The target is lysozyme from Neodiprion.

Target sequence: MSGLIRRGLTATVILAILLTPDSISAKKYTRRELARGLMSLGVSKDDIAMWICIATHESGLDSDAINRCNDDSSWDHGLWQINDKYWVGRNRRGGACGFSAAEVRGDNLANAVQCVRYILDEHRRLQGDGWLAWSVYSDQRHCRGDLSSYVEGCF

Starting binder sequence: SEKEKIRKVIKNAVKGVREILRESPDEDEDDVKKKIERTVFIMASGFKFEDIEEELDEAIESGNNSEEDQEILEILKKQLIKRAKRLGL

Predicted starting complex, target first:
């Protein structure tokens, strides 16, 4: 009763794990992949270069990136480093966007885009420029002027 | 100028909080607090604490505010100071 049945069940579980698709890995976008994903989600061509620039400097295009070093103990998540104090919930749905942090990381581009559009609109309404939400832009270090290099070869 | 930009942002924050308070008479108090906290976070983005505090104090002391807007400015100041203390500013 013990060894053979348990070996059968153990082997089945081990085989199921080994046959798990490679899609478990973190999604790192190329500029072309991100540009096409943004287009398919209805993001204007005028904004695509900016979103790619911001994602490049915030996360290195790593949709699973997490920054745990904020002074207020919040974390920033994904391509555009969405904050889990104000915009999403760390362990469950929350924040102004109504997603969990996990729901805006990884292969969840539609959720991430919906949330960053909301963030952009709030900062546009309150500060007159929605891109000020991202320090890479607001500090004038990056993502200013001609951004065509960020979409070179993407269309 | 920087002062003019801060005054505009404060004006927009006052309008934003006014809308929150008027549109949420039955909303849970914690949800209203979170909305106001987020408004203060956005208001403070990209400016030094001292510069926003100065312009907010000038708006509070101006004597040109409705009773409602005066209360909102005081709320914004209280939340700005709370945020600054949490961040060590």
């Amino acid at each position: 009763m013990s060894g053979l049945i348990r070996r059968g069940l153990t082997a089945t579980v081990i085989l199921a794990i080994l046959l798990t698709p490679d899609s478990i890995s973190a999604k790192k976008y190329t500029r072309r992949e991100l540009a096409r994903g943004l287009m398919s989600l209805g993001v204007s061509k005028d904004d695509i270069a900016m979103w790619i620039c911001i994602a490049t400097h915030e996360s290195g295009l790593d949709s699973d990136a997490i920054n745990r070093c904020n002074d207020d103990s919040s974390w920033d998540h994904g391509l555009w480093q969405i904050n889990d104090k104000y915009w999403v919930g760390r362990n469950r749905r929350g924040g102004a966007c109504g997603f969990s942090a996990a729901e805006v990381r990884g292969d969840n581009l539609a959720n991430a885009v919906q949330c960053v559009r909301y963030i952009l609109d709030e900062h546009r309404r309150l500060q007159g420029d929605g891109w000020l939400a991202w320090s890479v832009y607001s500090d004038q270090r990056h993502c200013r002027g001609d951004l065509s290099s960020y979409v070179e070869g993407c269309f | 100028s920087e002062k003019e930009k801060i005054r505009k942002v404060i004006k927009n924050a006052v309008k934003g909080v006014r809308e929150i308070l008027r549109e949420s008479p039955d909303e849970d108090e914690d949800d209203v607090k979170k909305k106001i906290e987020r408004t203060v976070f956005i208001m403070a983005s990209g400016f030094k604490f001292e510069d926003i505090e100065e312009e907010l104090d000038e708006a509070i002391e101006s004597g040109n505010n409705s009773e409602e807007d005066q209360e909102i400015l005081e709320i914004l100041k209280k939340q700005l100071i709370k945020r600054a203390k949490r961040l060590g500013l």

All structures and binding effects described here are computational predictions, not experimental measurements.

## Candidate 1: R38L and I42L

In the binder's second helix, R38 lies against the target's Y86, W87 and A96. I42 nestles among target W87, H123 and L126, its backbone hydrogen-bonded to Q127. Making both leucine is predicted to impair binding severely. The binder cannot be placed reliably, and the two changes cannot be judged separately, so the starting design remains the template.

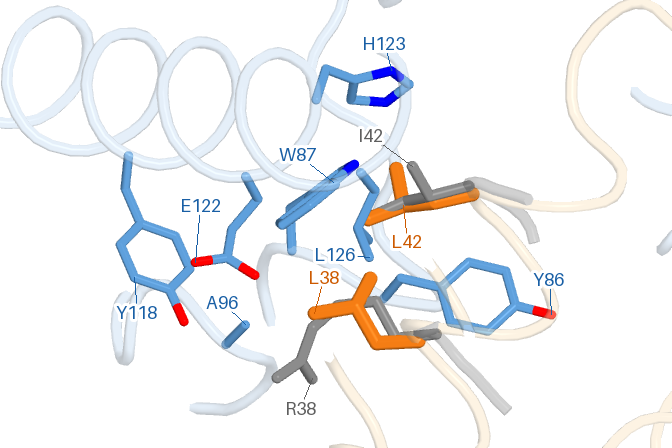
R38L and I42L near target Y86, W87, H123 and L126, with old side chains gray, new ones orange and target residues blue. These views use one predicted model apiece and draw its polar contacts as dashes; the text counts only contacts that most of the models share.

## Candidate 2: S45A

Binder S45, in the loop after helix 2, makes a backbone hydrogen bond to target Q127. Alanine here is predicted to impair binding, and no dependable pose emerges. Since alanine keeps the backbone groups, the missing hydroxyl may matter, perhaps in shaping the loop.

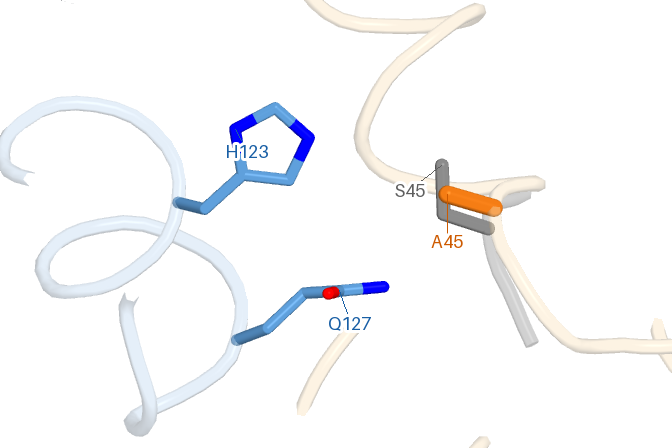
S45A beside target H123 and Q127.

## Candidate 3: F47Y

In the same binder loop, F47 only grazes target Q127. Tyrosine leaves predicted binding essentially unchanged and is not kept. Its ring is just as marginal, and the added hydroxyl finds no target partner. Elsewhere, binder E37 loses its salt bridge to target K85 and its packing against Y86, at no evident net cost.

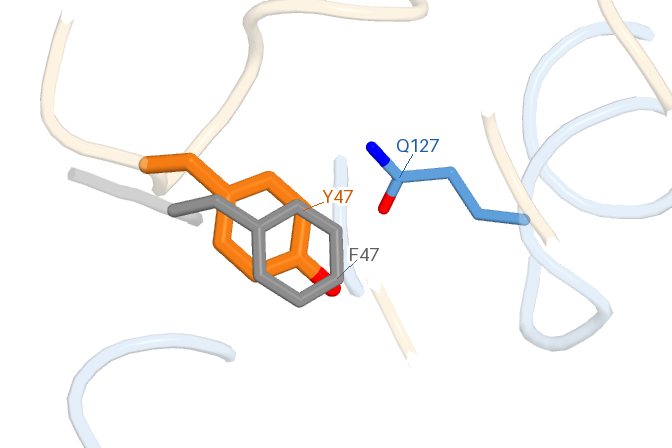
F47Y next to target Q127.

## Candidate 4: S45N

Asparagine replaces binder S45, whose backbone bonds to target Q127. The change is predicted to impair binding, and the binder's placement becomes uncertain. Polarity alone is apparently not enough: together with the alanine result, this suggests that both serine's small size and its hydroxyl count.

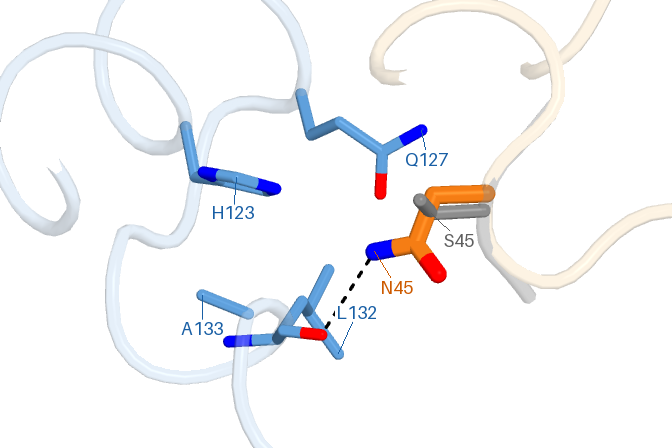
S45N with target H123, Q127, L132 and A133.

## Candidate 5: F47R

Binder F47, at the fringe of target Q127, becomes arginine. This is predicted to improve binding, and the candidate becomes the template. R47 hydrogen-bonds to Q127, probably because a long, flexible donor can reach an amide that neither aromatic residue engaged.

Nearby, the binder's M43 backbone now bonds to Q127 and its S45 to target H123. The gain comes despite binder E37 letting go of target K85 and Y86, and binder R83 losing its hydrogen bond to Y86.

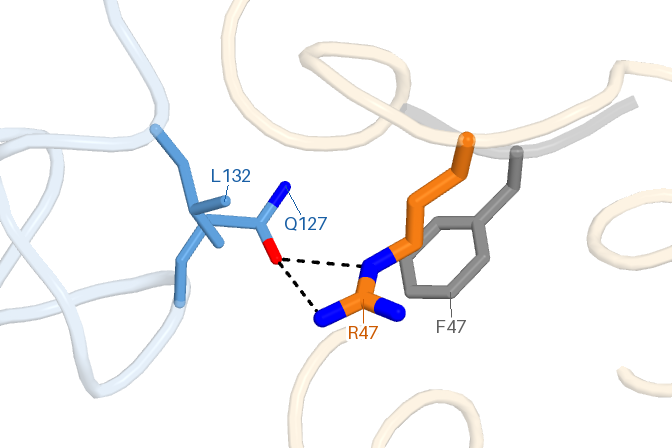
F47R alongside target Q127 and L132.

## Candidate 6: I42T

Threonine replaces binder I42, which sits among target W87, H123 and L126 with a backbone bond to Q127. On its own, this change is predicted to impair binding sharply.

T42 keeps H123, L126 and the backbone bond but loses W87. It packs against and hydrogen-bonds to target E122, which also gains a salt bridge from binder R38. These polar additions apparently cannot make up for lost hydrophobic packing, perhaps because charged and polar groups must give up water to pair.

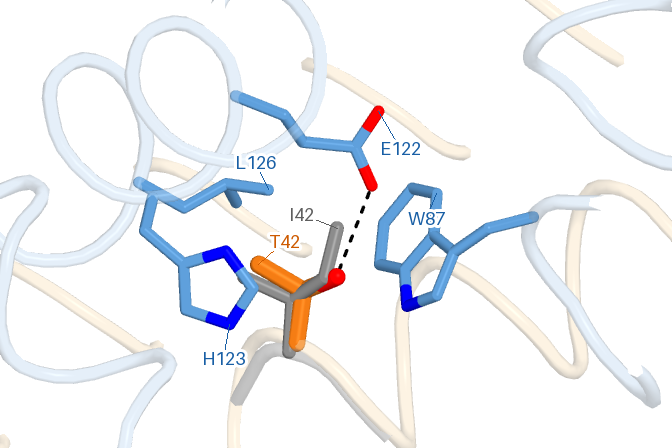
I42T among target W87, E122, H123 and L126.

## Candidate 7: A44V and L87M

Binder A44, at the end of helix 2, brushes target Q127, while L87 in helix 4 now only skims the target's D71 and D72. Valine and methionine together are predicted to improve binding, and both enter the template.

V44 remains peripheral, but M87 settles against both aspartates. Binder R83 also forms a salt bridge with D72 and recovers its hydrogen bond to target Y86. Methionine's flexible reach is a plausible explanation, though valine's share is unknown.

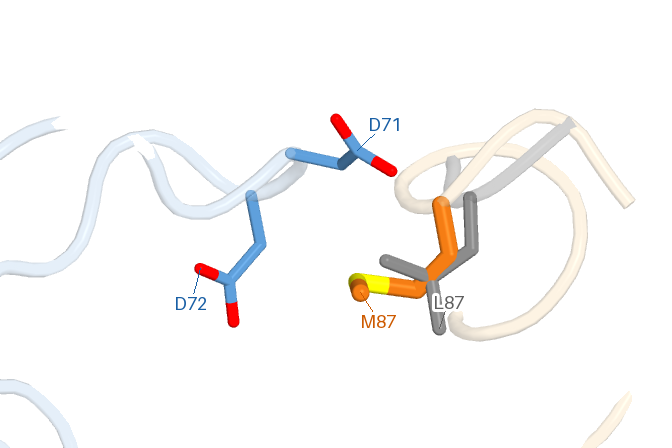
L87M beside target D71 and D72.

## Candidate 8: E23K

E23, in the binder's first helix, has no persistent contact with the target. Reversing its charge is predicted to improve binding, so lysine is carried forward. K23 makes no lasting contact either, leaving the gain unexplained by the interface; an effect on overall charge or on the helix is possible.

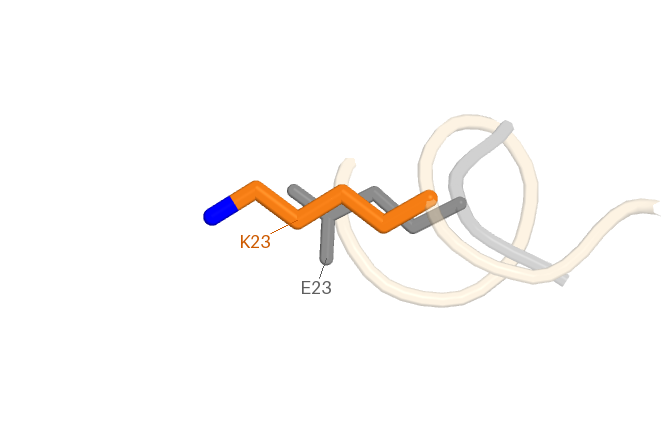
E23K, with no target residue close enough to draw.

## Candidate 9: N12Q and A13K

In binder helix 1, N12 rests on target L126 and hydrogen-bonds to its backbone, while A13 lightly touches the same residue. Changing them to glutamine and lysine is predicted to impair binding greatly. With no trustworthy pose, the cause is conjectural: the longer amide might overshoot the backbone, or lysine might crowd the surface.

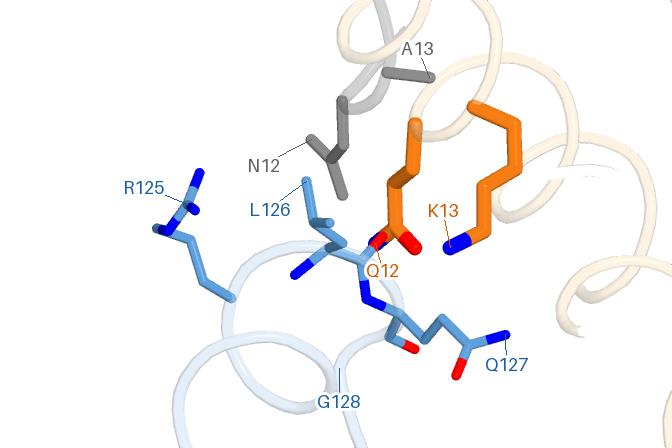
N12Q and A13K near target R125, L126, Q127 and G128.

## Candidate 10: R38E and R86A

Binder R38 covers target Y86, W87 and A96, and binder R86, in helix 4, sits close to the similarly charged target K85. The arginines become glutamate and alanine, respectively. The pair is predicted to impair binding heavily.

E38 holds W87 and hydrogen-bonds to target Y118, but gives up Y86 and A96 and approaches the negative E122. A86 removes the like-charge pairing but hardly meets the target, while binder R83 gains packing on Y86. Repulsion and reduced packing at position 38 seem the likelier cause, though neither change is tested alone.

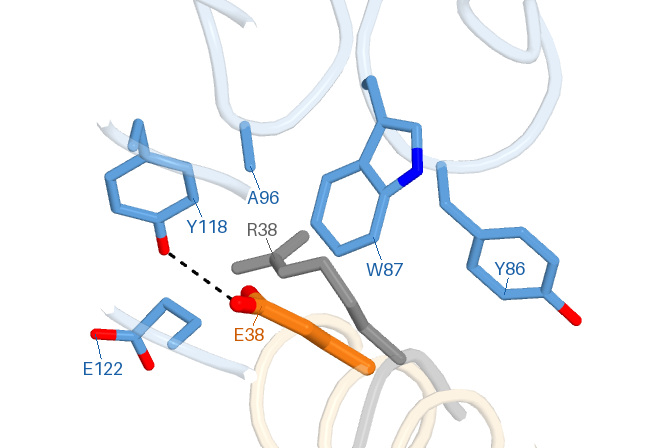
R38E with target Y86, W87, A96, Y118 and E122.

## Candidate 11: M43W and R86N

Tryptophan replaces binder M43, whose backbone bonds to target Q127, and asparagine replaces binder R86, near target K85. Together they are predicted to impair binding substantially, and the model settles on no convincing arrangement. A bulky indole could disturb the end of helix 2, but a contribution from asparagine cannot be excluded.

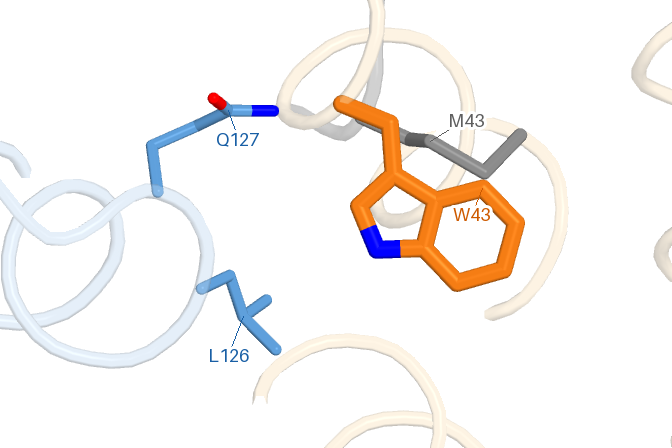
M43W near target L126 and Q127.

## Candidate 12: K8Q and R86E

Binder K8, in helix 1, makes no sustained target contact, and binder R86 still faces the positive K85 of the target. Glutamine at 8 with glutamate at 86 is predicted to improve binding, and both join the template.

E86 turns a likely repulsion into a salt bridge with K85, the most natural explanation, although Q8, still out of contact, could help indirectly. Binder R47 gains packing on target Q127, and binder R83 packs against target Y86 while R38 withdraws from it.

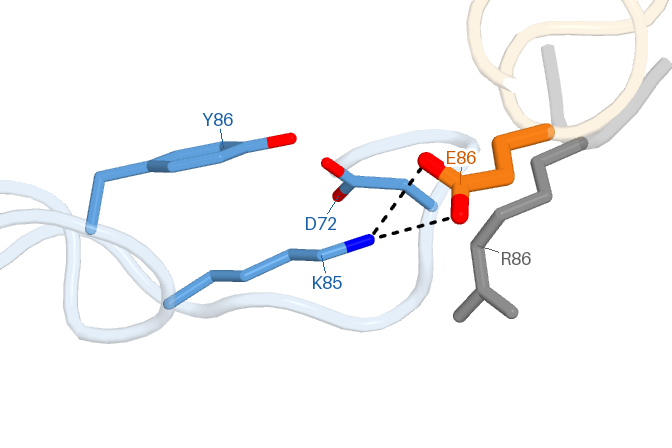
R86E with target D72, K85 and Y86.

## Candidate 13: R83L

In helix 4, binder R83 forms a salt bridge with target D72 and both packs on and hydrogen-bonds to Y86, but also lies near the positive K85. Leucine makes little difference to predicted binding and is not adopted. L83 retains only a glancing contact with Y86. Relief from K85 may offset the losses, or these bonds may simply be worth little.

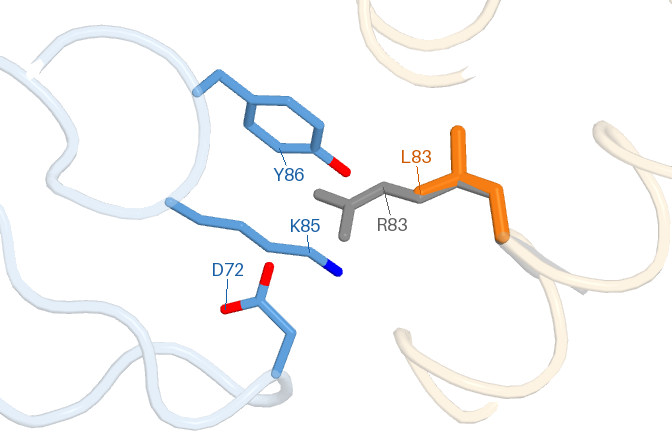
R83L near target D72, K85 and Y86.

## Candidate 14: M43F

Binder M43 now leans on target L126 as well as bonding to Q127 through its backbone. Phenylalanine is predicted to impair binding. The backbone bond survives, but the L126 packing goes, as does binder R47's packing on Q127; binder R38 returns to target Y86. Methionine's slender chain probably fits where a rigid ring cannot.

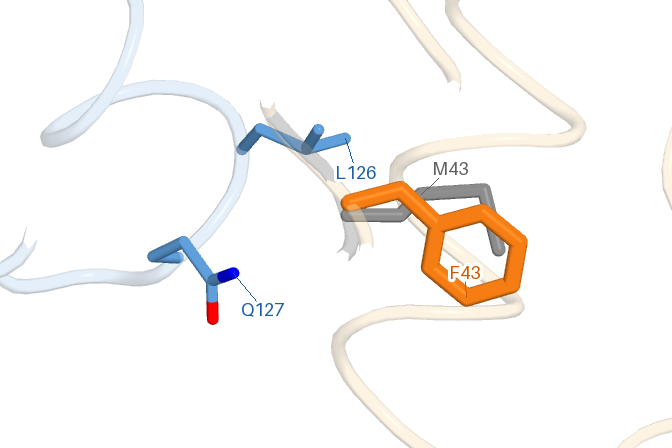
M43F beside target L126 and Q127.

## Candidate 15: M43L and S45I

Leucine replaces binder M43, which contacts target L126 and Q127. Isoleucine replaces binder S45, which hydrogen-bonds to target H123 and, through its backbone, to Q127. The combination is predicted to impair binding.

L43 scarcely reaches Q127, and I45 packs against H123 without either hydrogen bond. Binder R47 loses its packing on Q127 too. New packing by binder R38 on target Y86 and I42 on E122 does not compensate. Either branched side chain could be disrupting the bonds around Q127.

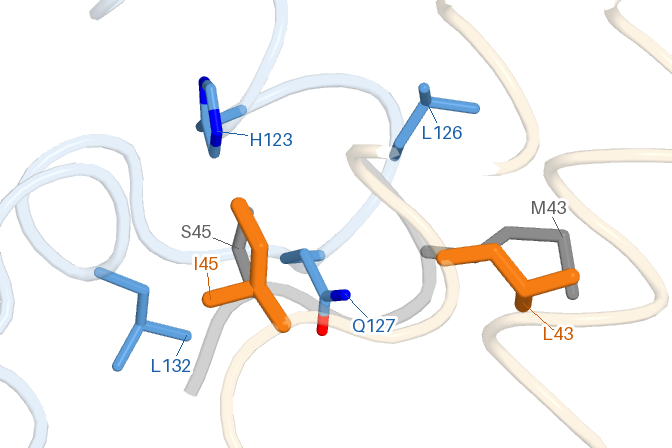
M43L and S45I with target H123, L126, Q127 and L132.

## Candidate 16: R38M and E86Y

Binder R38, lying on target W87 and A96, becomes methionine, and binder E86, paired with target K85, becomes tyrosine. These changes are predicted to impair binding by a wide margin.

M38 keeps both packing partners but has no charge. The new tyrosine trades the salt bridge for packing on target D72 and a hydrogen bond to its backbone, while binder R83 stops packing on the target's Y86. The loss of either charge could be responsible.

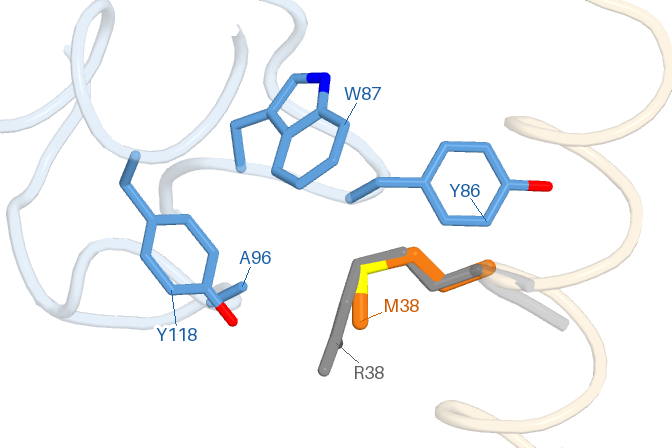
R38M with target Y86, W87, A96 and Y118.

## Candidate 17: F41L and R83W

Binder F41, in helix 2, rests against target Y86 and W87, while binder R83 engages D72 and Y86 close to K85. With leucine at 41 and tryptophan at 83, predicted binding stays about level, and the template stands.

L41 keeps both aromatic partners, suggesting that a ring is not essential, and W83 only brushes Y86. Binder R38 and I42 pick up packing on target Y86 and E122, respectively, while R47 loses its packing on Q127.

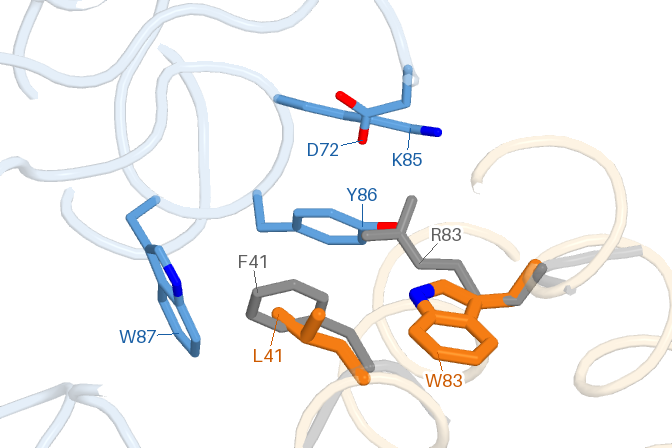
F41L and R83W with target D72, K85, Y86 and W87.

## The resulting design

The best design is candidate 12, which carries K8Q, E23K, A44V, F47R, R86E and L87M. It has a confidently modelled interface and is predicted to bind far better than the starting design.

Final binder sequence: SEKEKIRQVIKNAVKGVREILRKSPDEDEDDVKKKIERTVFIMVSGRKFEDIEEELDEAIESGNNSEEDQEILEILKKQLIKRAKEMGL

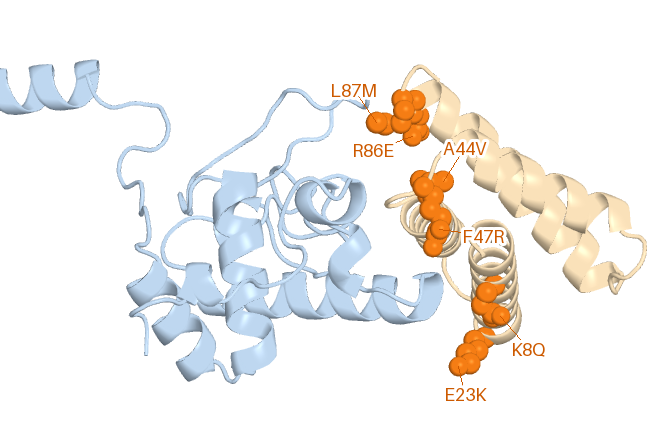
The final complex, with the target pale blue, the binder pale orange and side chains that differ from the start as orange spheres.

## What this target wants

The predictions favor hydrophobic packing on the target's W87, H123 and L126, bordered by hydrogen bonds to Q127. On the binder, that means isoleucine at 42 rather than a smaller polar residue, flexible methionine at 43 rather than a ring, serine at 45, and a long donor such as arginine at 47. Position 41 appears to accept either phenylalanine or leucine against target Y86 and W87.

Binder V9 and N12 complete the contact with target L126. N12 and R38 are best retained, although their replacements were only tried alongside other changes. An acid at 38, near target E122, looks particularly unfavorable.

In helix 4, the predictions lean toward glutamate at 86, opposite target K85, and methionine at 87, against D71 and D72, each introduced with a second change. Position 83 is tolerant despite its many contacts. The main things to avoid are crowding the binder's turn at 43 to 45 and trading the hydrophobic packing at 42 for extra polar bonds.